Client: The target is an EGF-like domain-containing protein from Scleractinia.

Target sequence: MKTFVSVCVLLCLVPEFHAAPKLTCIRSLKCPVMHQGCYVVDGLCRCDQALCCNNPFNYSTLESCLADNALQLEDPCKDDPCKNNGYCVQLMGQSSYRCDCYGTGYFGPHCHKKCPKDARKEIYSLKGQTEEHARSRKRYLMACL

Starting minibinder: GVPFRVKVERLGENRFRVTVYYEDNSKYEFIAEAGETKEIPLPDGRIIKAWFILESQTPGMNPKSNYIRVVFYDENNRIIETLRTKLK

A model of the two together, with the target as the first chain:
């Protein structure tokens, strides 16, 4: 017995177009009330505390903020592109990833190149070179330190 | 973007060892919990704030997710960068 679920519809109709910004904090010595809550900035939830007469937060919990503002995200790391136990890092707001290879013994865009025995020496030999591939190699070799 | 790289190692259900690798090859290490905001000092004296979001414990996200999000803020609370790191 198989069950299908069609999931196509929800994201086509209501894009999140505005942050749910923190409401203006009304400050008075007559109502020193500490509020804790969350609001949306740049499409992401932030939680904080504020001493205000009014509650300046749109959400009482992180969970409620994320529930209203969570979207299905593309997963550029789904195919495990980082080799040799590299950490796949997605840059939010972009569809791309990068591999962080520190502590693995490997370097390169996918942690697939074995670290040289003296990475500091090789990095130093690349110092001051302006060619794109030399700067990129120097940047990747930092994972070997 | 931020002028460093971070490694996030899971220590327990809600606890993480965070290692910051600066461009001058120095390191800064701390323990963070899910939902926490931590301060990361820069060598020039500025402070970067880092907010740690564990997806598996976040309503509306995949409860089976193997990811943590790190939101970086400048001193004016503007988002610099958001990273999503697959945990091991």

Consultant: Every structure and binding effect here is predicted by a model, and none is an experimental result.

Client: The first step is N25G, in the binder's third strand. What happens?

Consultant: The predicted effect is positive, and this becomes the baseline. The starting design has no reliable placement on the target, whereas this one settles with Gly25 just grazing target Arg120 and Leu145. Since glycine offers almost nothing to pack against, removing the asparagine side chain may simply make room for the target.

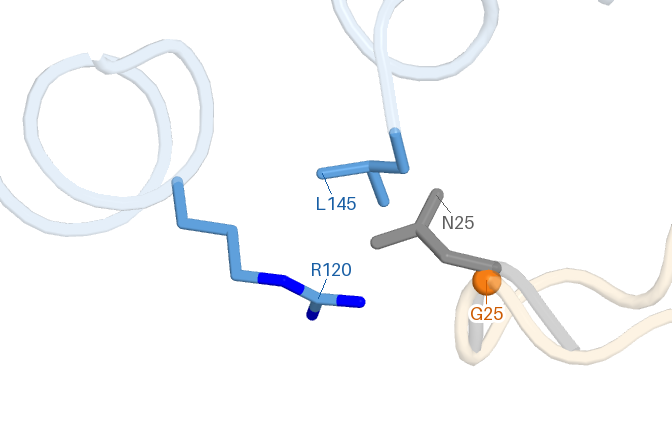
N25G, with the old binder overlaid on the new pose: old side chain gray, new residue orange, and target Arg120 and Leu145 blue. Here and below, any dashes link polar atoms that lie close in one sampled model; the discussion ignores those that don't recur across predictions.

Client: What about Y21L/Y73R, in strands two and six?

Consultant: The predicted effect is negative, so both tyrosines stay. Binder Leu21 still meets target Tyr102, and position 73 has no lasting contact either way. However, the pose moves and binder Thr82 leaves target Leu44. Either swap could be responsible.

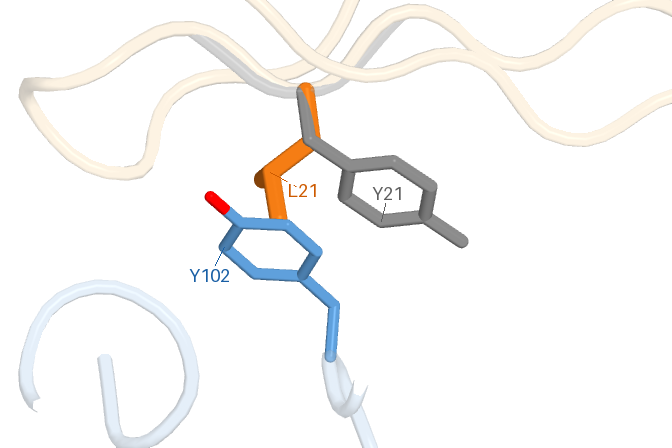
Y21L beside target Tyr102, with the old binder overlaid on the new pose.

Client: How does R5Q/T82W/R84Q fare?

Consultant: It has a strongly negative predicted effect and is dropped. The binder no longer docks convincingly. In the baseline, its Arg5, on strand one, forms a salt bridge with target Asp100 and lies against Tyr102 and the like-charged Arg98. On strand seven, binder Thr82 and Arg84 pair backbone to backbone with target Met92 and Gln90. Losing the salt bridge or crowding that pairing could each do harm, but this step cannot separate them.

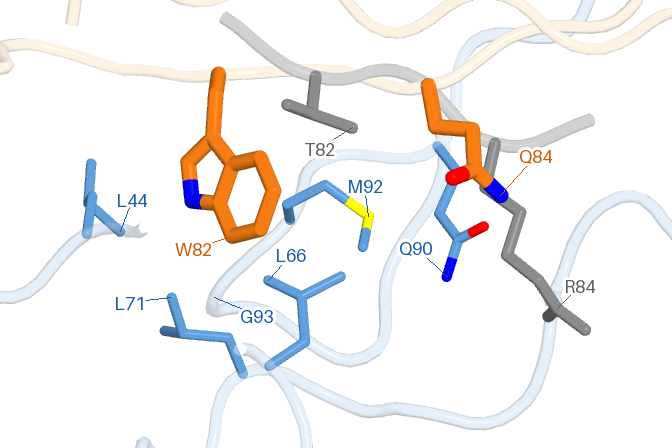
T82W and R84Q among target Leu44, Leu66, Gln90 and Met92.

Client: And R69I, in strand six?

Consultant: Here the predicted effect is positive, and Ile69 joins Gly25 in the baseline. Arginine only brushes target Met92, while isoleucine nestles against both Met92 and the helical Leu66. These greasy side chains probably prefer a nonpolar neighbour to a charged one. Binder Thr58 and Met61 also reach target Glu63 and Ala67, although binder Thr82 loses target Leu44.

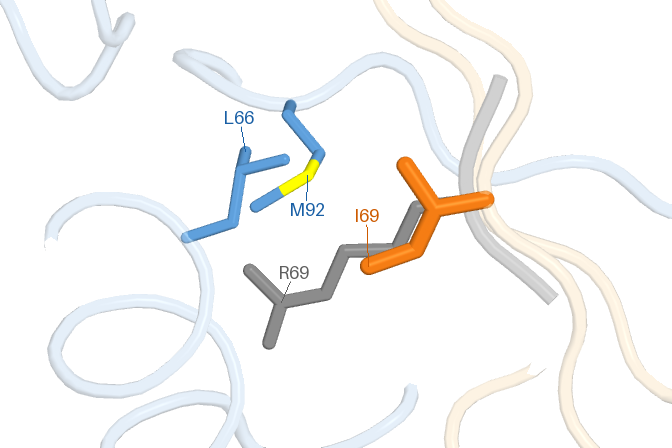
R69I with target Leu66 and Met92.

Client: What does T85F do in strand seven?

Consultant: Its predicted effect is strongly negative, so the baseline stands. Binder Thr85 rests against target Tyr87 and Val89 and hydrogen-bonds to the Cys88 backbone. Phenylalanine keeps only Val89, and binder Ile79 parts from target Leu62. The ring may be too bulky for a spot so near the target's strand.

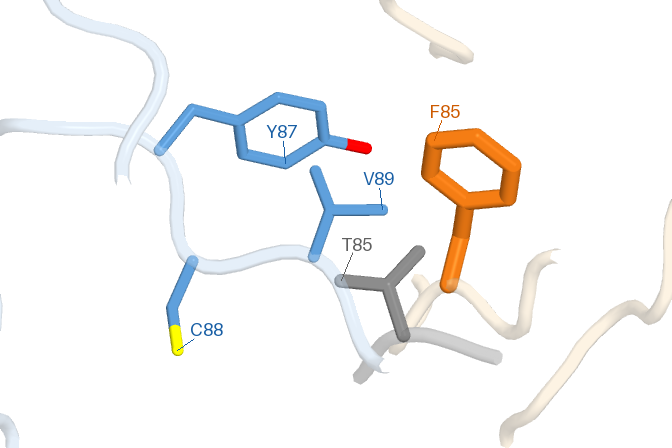
T85F with target Tyr87, Cys88 and Val89.

Client: How about the loop swap I79W?

Consultant: The predicted effect is negative, and Ile79 stays. Isoleucine lies against target Leu62 while its backbone hydrogen-bonds to target Arg46. Tryptophan gives up both and leans on Arg46 instead. The binder shifts, separating its Trp51 from target Leu62 and its Met61 from target Ala67. That suggests the larger side chain cannot be housed in the original arrangement.

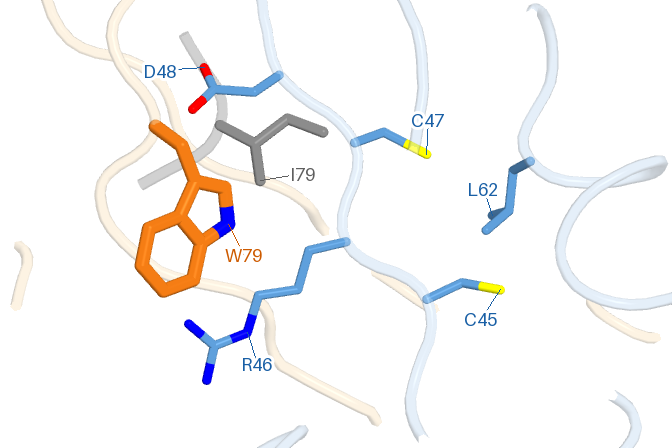
I79W near target Cys45, Arg46, Cys47 and Leu62.

Client: What comes of T82F, in strand seven?

Consultant: A negative predicted effect, so it is not kept. Like threonine, Phe82 touches target Met92 and pairs with its backbone. It also reaches target Leu62, and binder Ile79 picks up target Cys47, but binder Trp51 loses Leu62. The ring may crowd its neighbours, so an added hydrophobic contact need not mean a better fit.

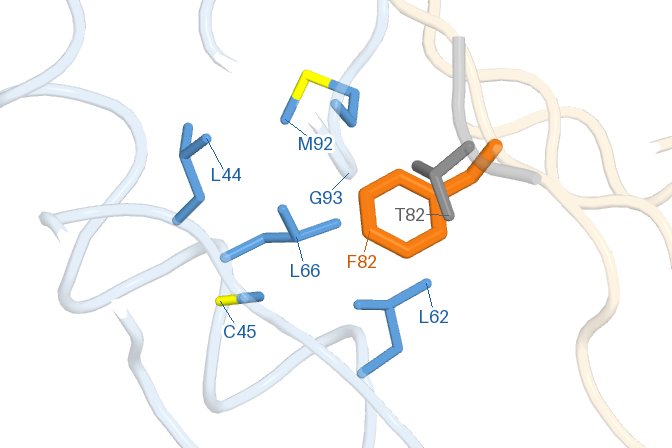
T82F among target Leu44, Leu62, Leu66 and Met92.

Client: The next step is D24F/M61V/E81I. What is the result?

Consultant: The predicted effect is strongly negative, and none of these swaps carries forward. No dependable docking remains. In the baseline's loops, the Asp24 backbone hydrogen-bonds to target Arg120, and Met61 covers target Leu66 and Ala67. Binder Glu81, on strand seven, forms a salt bridge with target Arg98. Putting hydrophobic residues in place of acids near those arginines may hurt, as may shortening residue 61, but no swap is isolated.

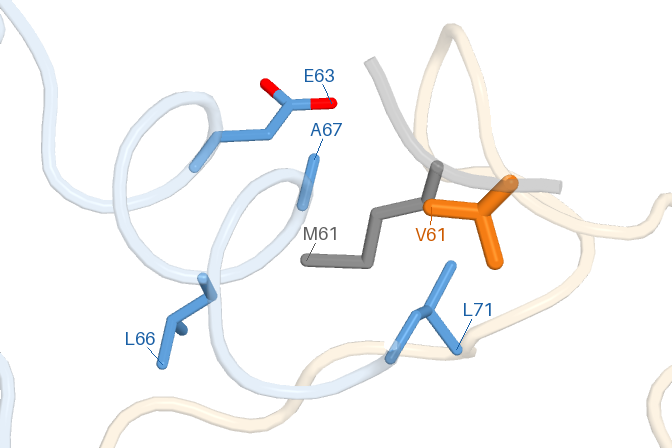
M61V with target Glu63, Leu66, Ala67 and Leu71.

Client: And L83T, also on strand seven?

Consultant: The predicted effect is about neutral, and Leu83 remains. Leucine only skims target Val89, Gln90, Leu91 and Arg98, while threonine settles against Val89. Binder Thr85 moves its hydrogen bond from target Cys88 to Tyr87, and binder Asp24 loses its bond to target Arg120. The gains and losses appear to cancel.

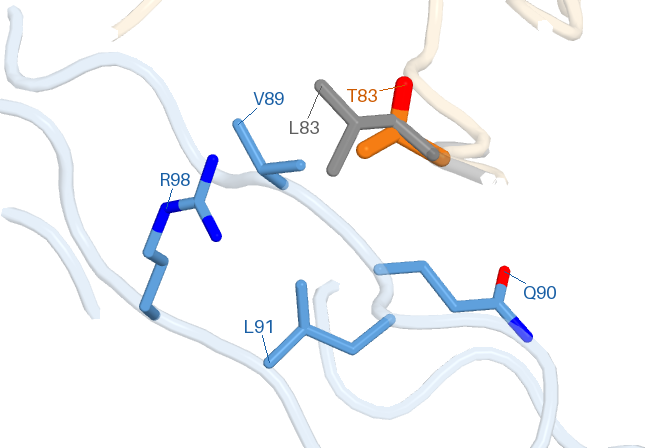
L83T with target Val89, Gln90, Leu91 and Arg98.

Client: What about R84Y, next door?

Consultant: That gives a strongly negative predicted effect, so Arg84 stays. Tyrosine preserves the backbone bond to target Gln90 and the contact with Met92, losing only the packing against Gln90. This hardly explains so large a drop. Arginine's charge or flexibility may matter, which would also fit the earlier setback involving R84Q.

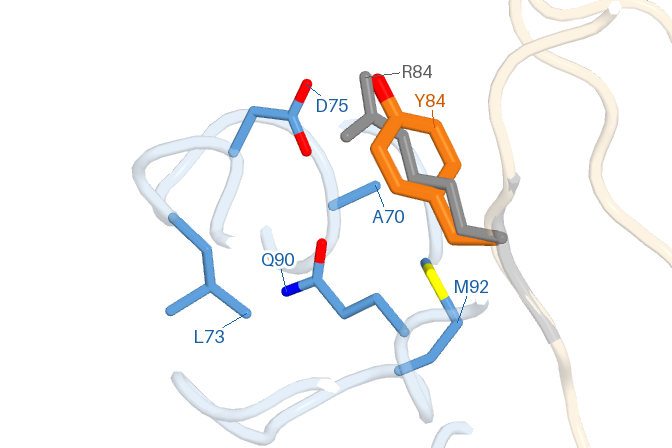
R84Y near target Asp75, Gln90 and Met92.

Client: How does W51L/T85I turn out, in strands five and seven?

Consultant: The predicted effect is positive, and both swaps enter the baseline. Binder Trp51 lies against target Leu62 and Glu63, whereas Leu51 scarcely reaches Leu62. Binder Ile85 keeps target Val89 but gives up Tyr87 and the Cys88 hydrogen bond, and binder Glu81 loses its salt bridge. The gains lie elsewhere: binder Tyr67 and Lys86 now meet target Cys77, with Lys86 hydrogen-bonding to its backbone.

Phenylalanine at 85 loses the same local contacts as isoleucine, so a compact, beta-branched shape may matter more than threonine's hydroxyl. Still, neither swap can take the credit alone.

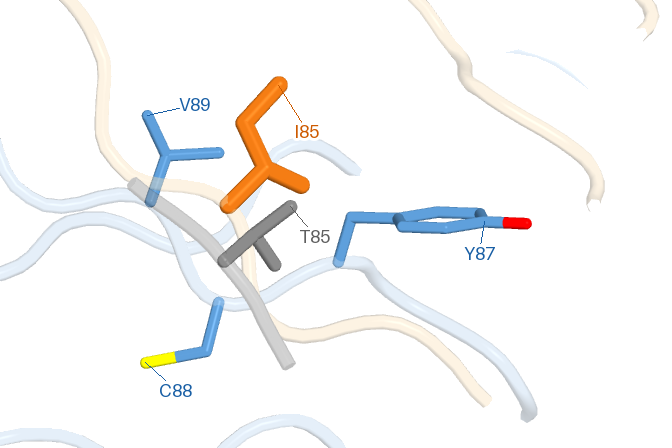
T85I with target Tyr87, Cys88 and Val89.

Client: What does T82I do?

Consultant: Its predicted effect is essentially neutral, so the baseline keeps Thr82. Both residues touch target Met92 and pair with its backbone. That hydrogen bond needs no particular side-chain chemistry, and isoleucine, branched like threonine, seems to fit where phenylalanine is awkward.

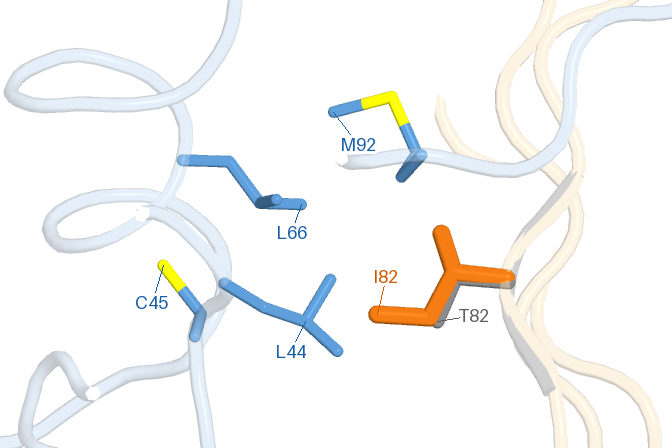
T82I among target Leu44, Cys45, Leu66 and Met92.

Client: And Y21F/V71N, in strands two and six?

Consultant: The pair has a negative predicted effect and is set aside. Binder Phe21 keeps target Tyr102, but Asn71 loses valine's contact with target Leu62. The pose changes, pulling binder Met61, Tyr67 and Ile79 from target Ala67, Cys77 and Arg46, respectively. Binder Glu81 regains target Arg98 and binder Arg84 engages target Gln90 more fully, without making up the difference. A polar residue facing leucine is a plausible cause, though Y21F may contribute.

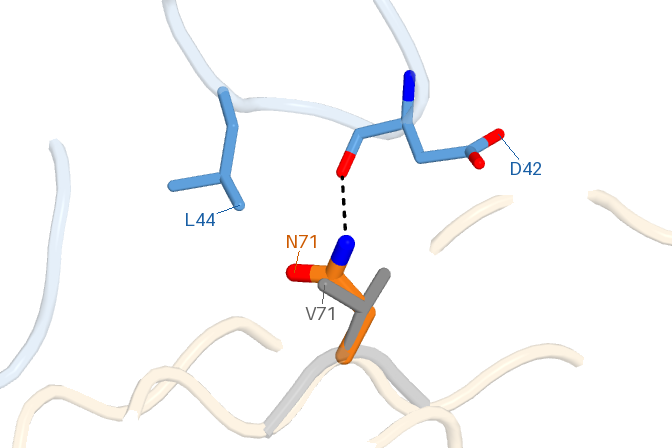
V71N with target Asp42 and Leu44, the old binder overlaid on the new pose.

Client: What happens with K88N, at the binder's C-terminus?

Consultant: The predicted effect is roughly neutral, and Lys88 is retained. Lysine lies along target Asn85 and Tyr87 and hydrogen-bonds to the Gly86 backbone, while asparagine holds no lasting contact. Elsewhere, binder Ile69, Glu81 and Arg84 gain interactions as Tyr67 and Leu83 lose some. The terminal contacts therefore look dispensable, or at least easily offset.

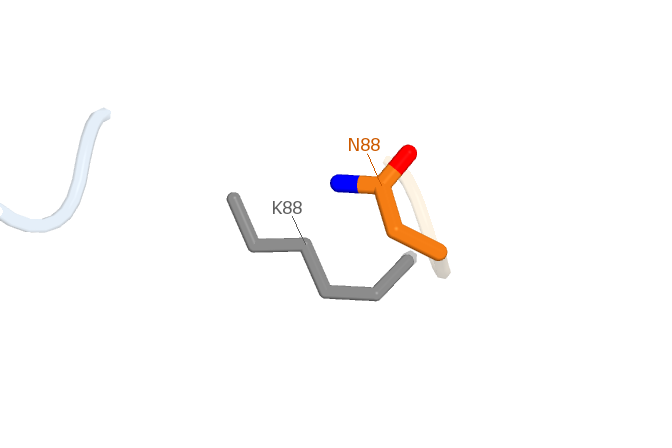
K88N, with the old binder overlaid on the new pose and no target residue near enough to draw.

Client: How about I79L?

Consultant: The predicted effect is negative, leaving the baseline unchanged. Leucine loses both the contact with target Leu62 and the backbone hydrogen bond to target Arg46. It matches isoleucine in size but branches farther from the backbone. Taken with I79W, this suggests the loop needs isoleucine's shape as well as its hydrophobicity.

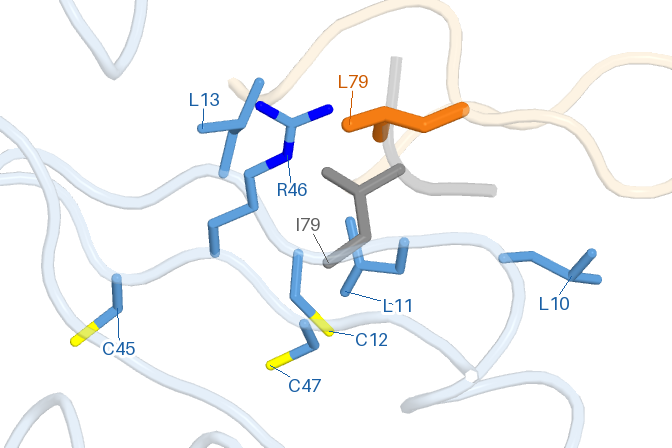
I79L with nearby target residues, including Cys45, Arg46 and Cys47.

Client: What does M61G/I69F/T82I give?

Consultant: A positive predicted effect, and all three swaps are kept. In the binder's loop, Gly61 gives up methionine's hold on target Leu66 and only grazes Ala67. Binder Ile69 merely brushes Leu66 in the current baseline, but Phe69 spans target Leu66, Ala70 and Met92. Binder Ile82 keeps its Met92 interactions and adds target Leu44 and Leu66. Binder Ile53 and Pro59 also reach target Glu63, and binder Glu81 meets target Leu91.

Since T82I alone is neutral, the gain presumably comes from the other swaps or the combination. Removing methionine may free space for the ring to approach the target's helix.

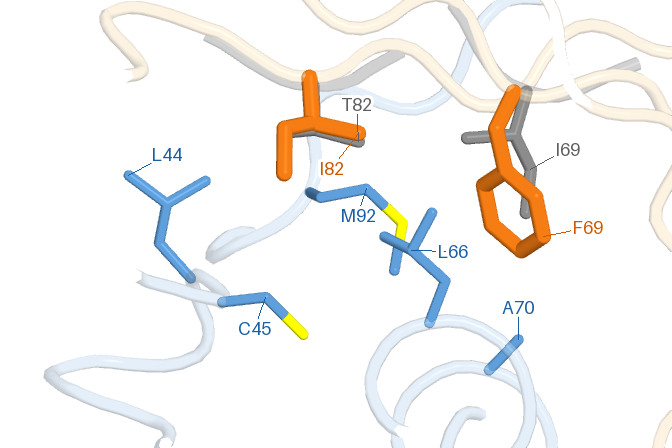
T82I and I69F among target Leu44, Leu66, Ala70 and Met92.

Client: Which design is best overall?

Consultant: That one, which is predicted to be far better than the start. It carries N25G/W51L/M61G/R69F/T82I/T85I, and its interface is modelled with confidence.

Final sequence: GVPFRVKVERLGENRFRVTVYYEDGSKYEFIAEAGETKEIPLPDGRIIKALFILESQTPGGNPKSNYIFVVFYDENNRIIEILRIKLK

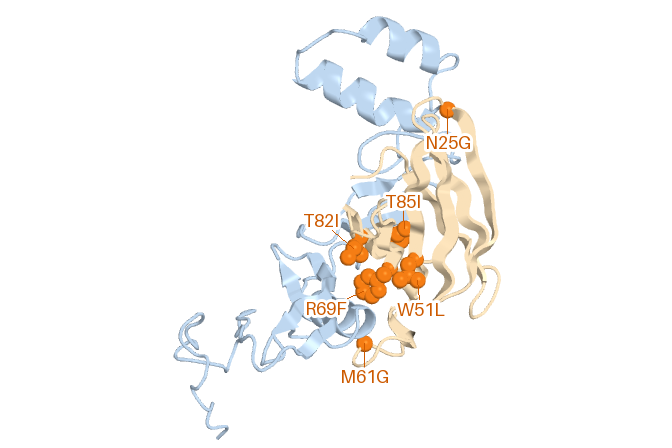
The final complex, with the target pale blue, the binder pale orange and the side chains that differ from the start as orange spheres.

Client: So what does this target want from a binder?

Consultant: The predictions favor a binder strand whose backbone at 82, 84 and 86 pairs with target Met92, Gln90 and Cys88. Along it, they favor compact, beta-branched residues at 82 and 85 and arginine at 84, with Lys86 reaching target Cys77 and forming a salt bridge with target Asp80.

They also favor nonpolar cover for target Leu44, Leu62, Leu66, Ala70 and Met92, supplied by binder Phe69, Val71 and Ile82. Around that core, binder Ile79 holds its backbone against target Arg46, binder Arg5 pairs with target Asp100, binder Tyr21 meets target Tyr102, and glycine is preferred to asparagine at binder position 25.

The predictions argue against aromatic rings at binder positions 79, 82, 84 and 85, and against even leucine at 79. Less certainly, because those swaps come in groups, they discourage a polar residue at 71 and removing the charges at 5, 24 and 81.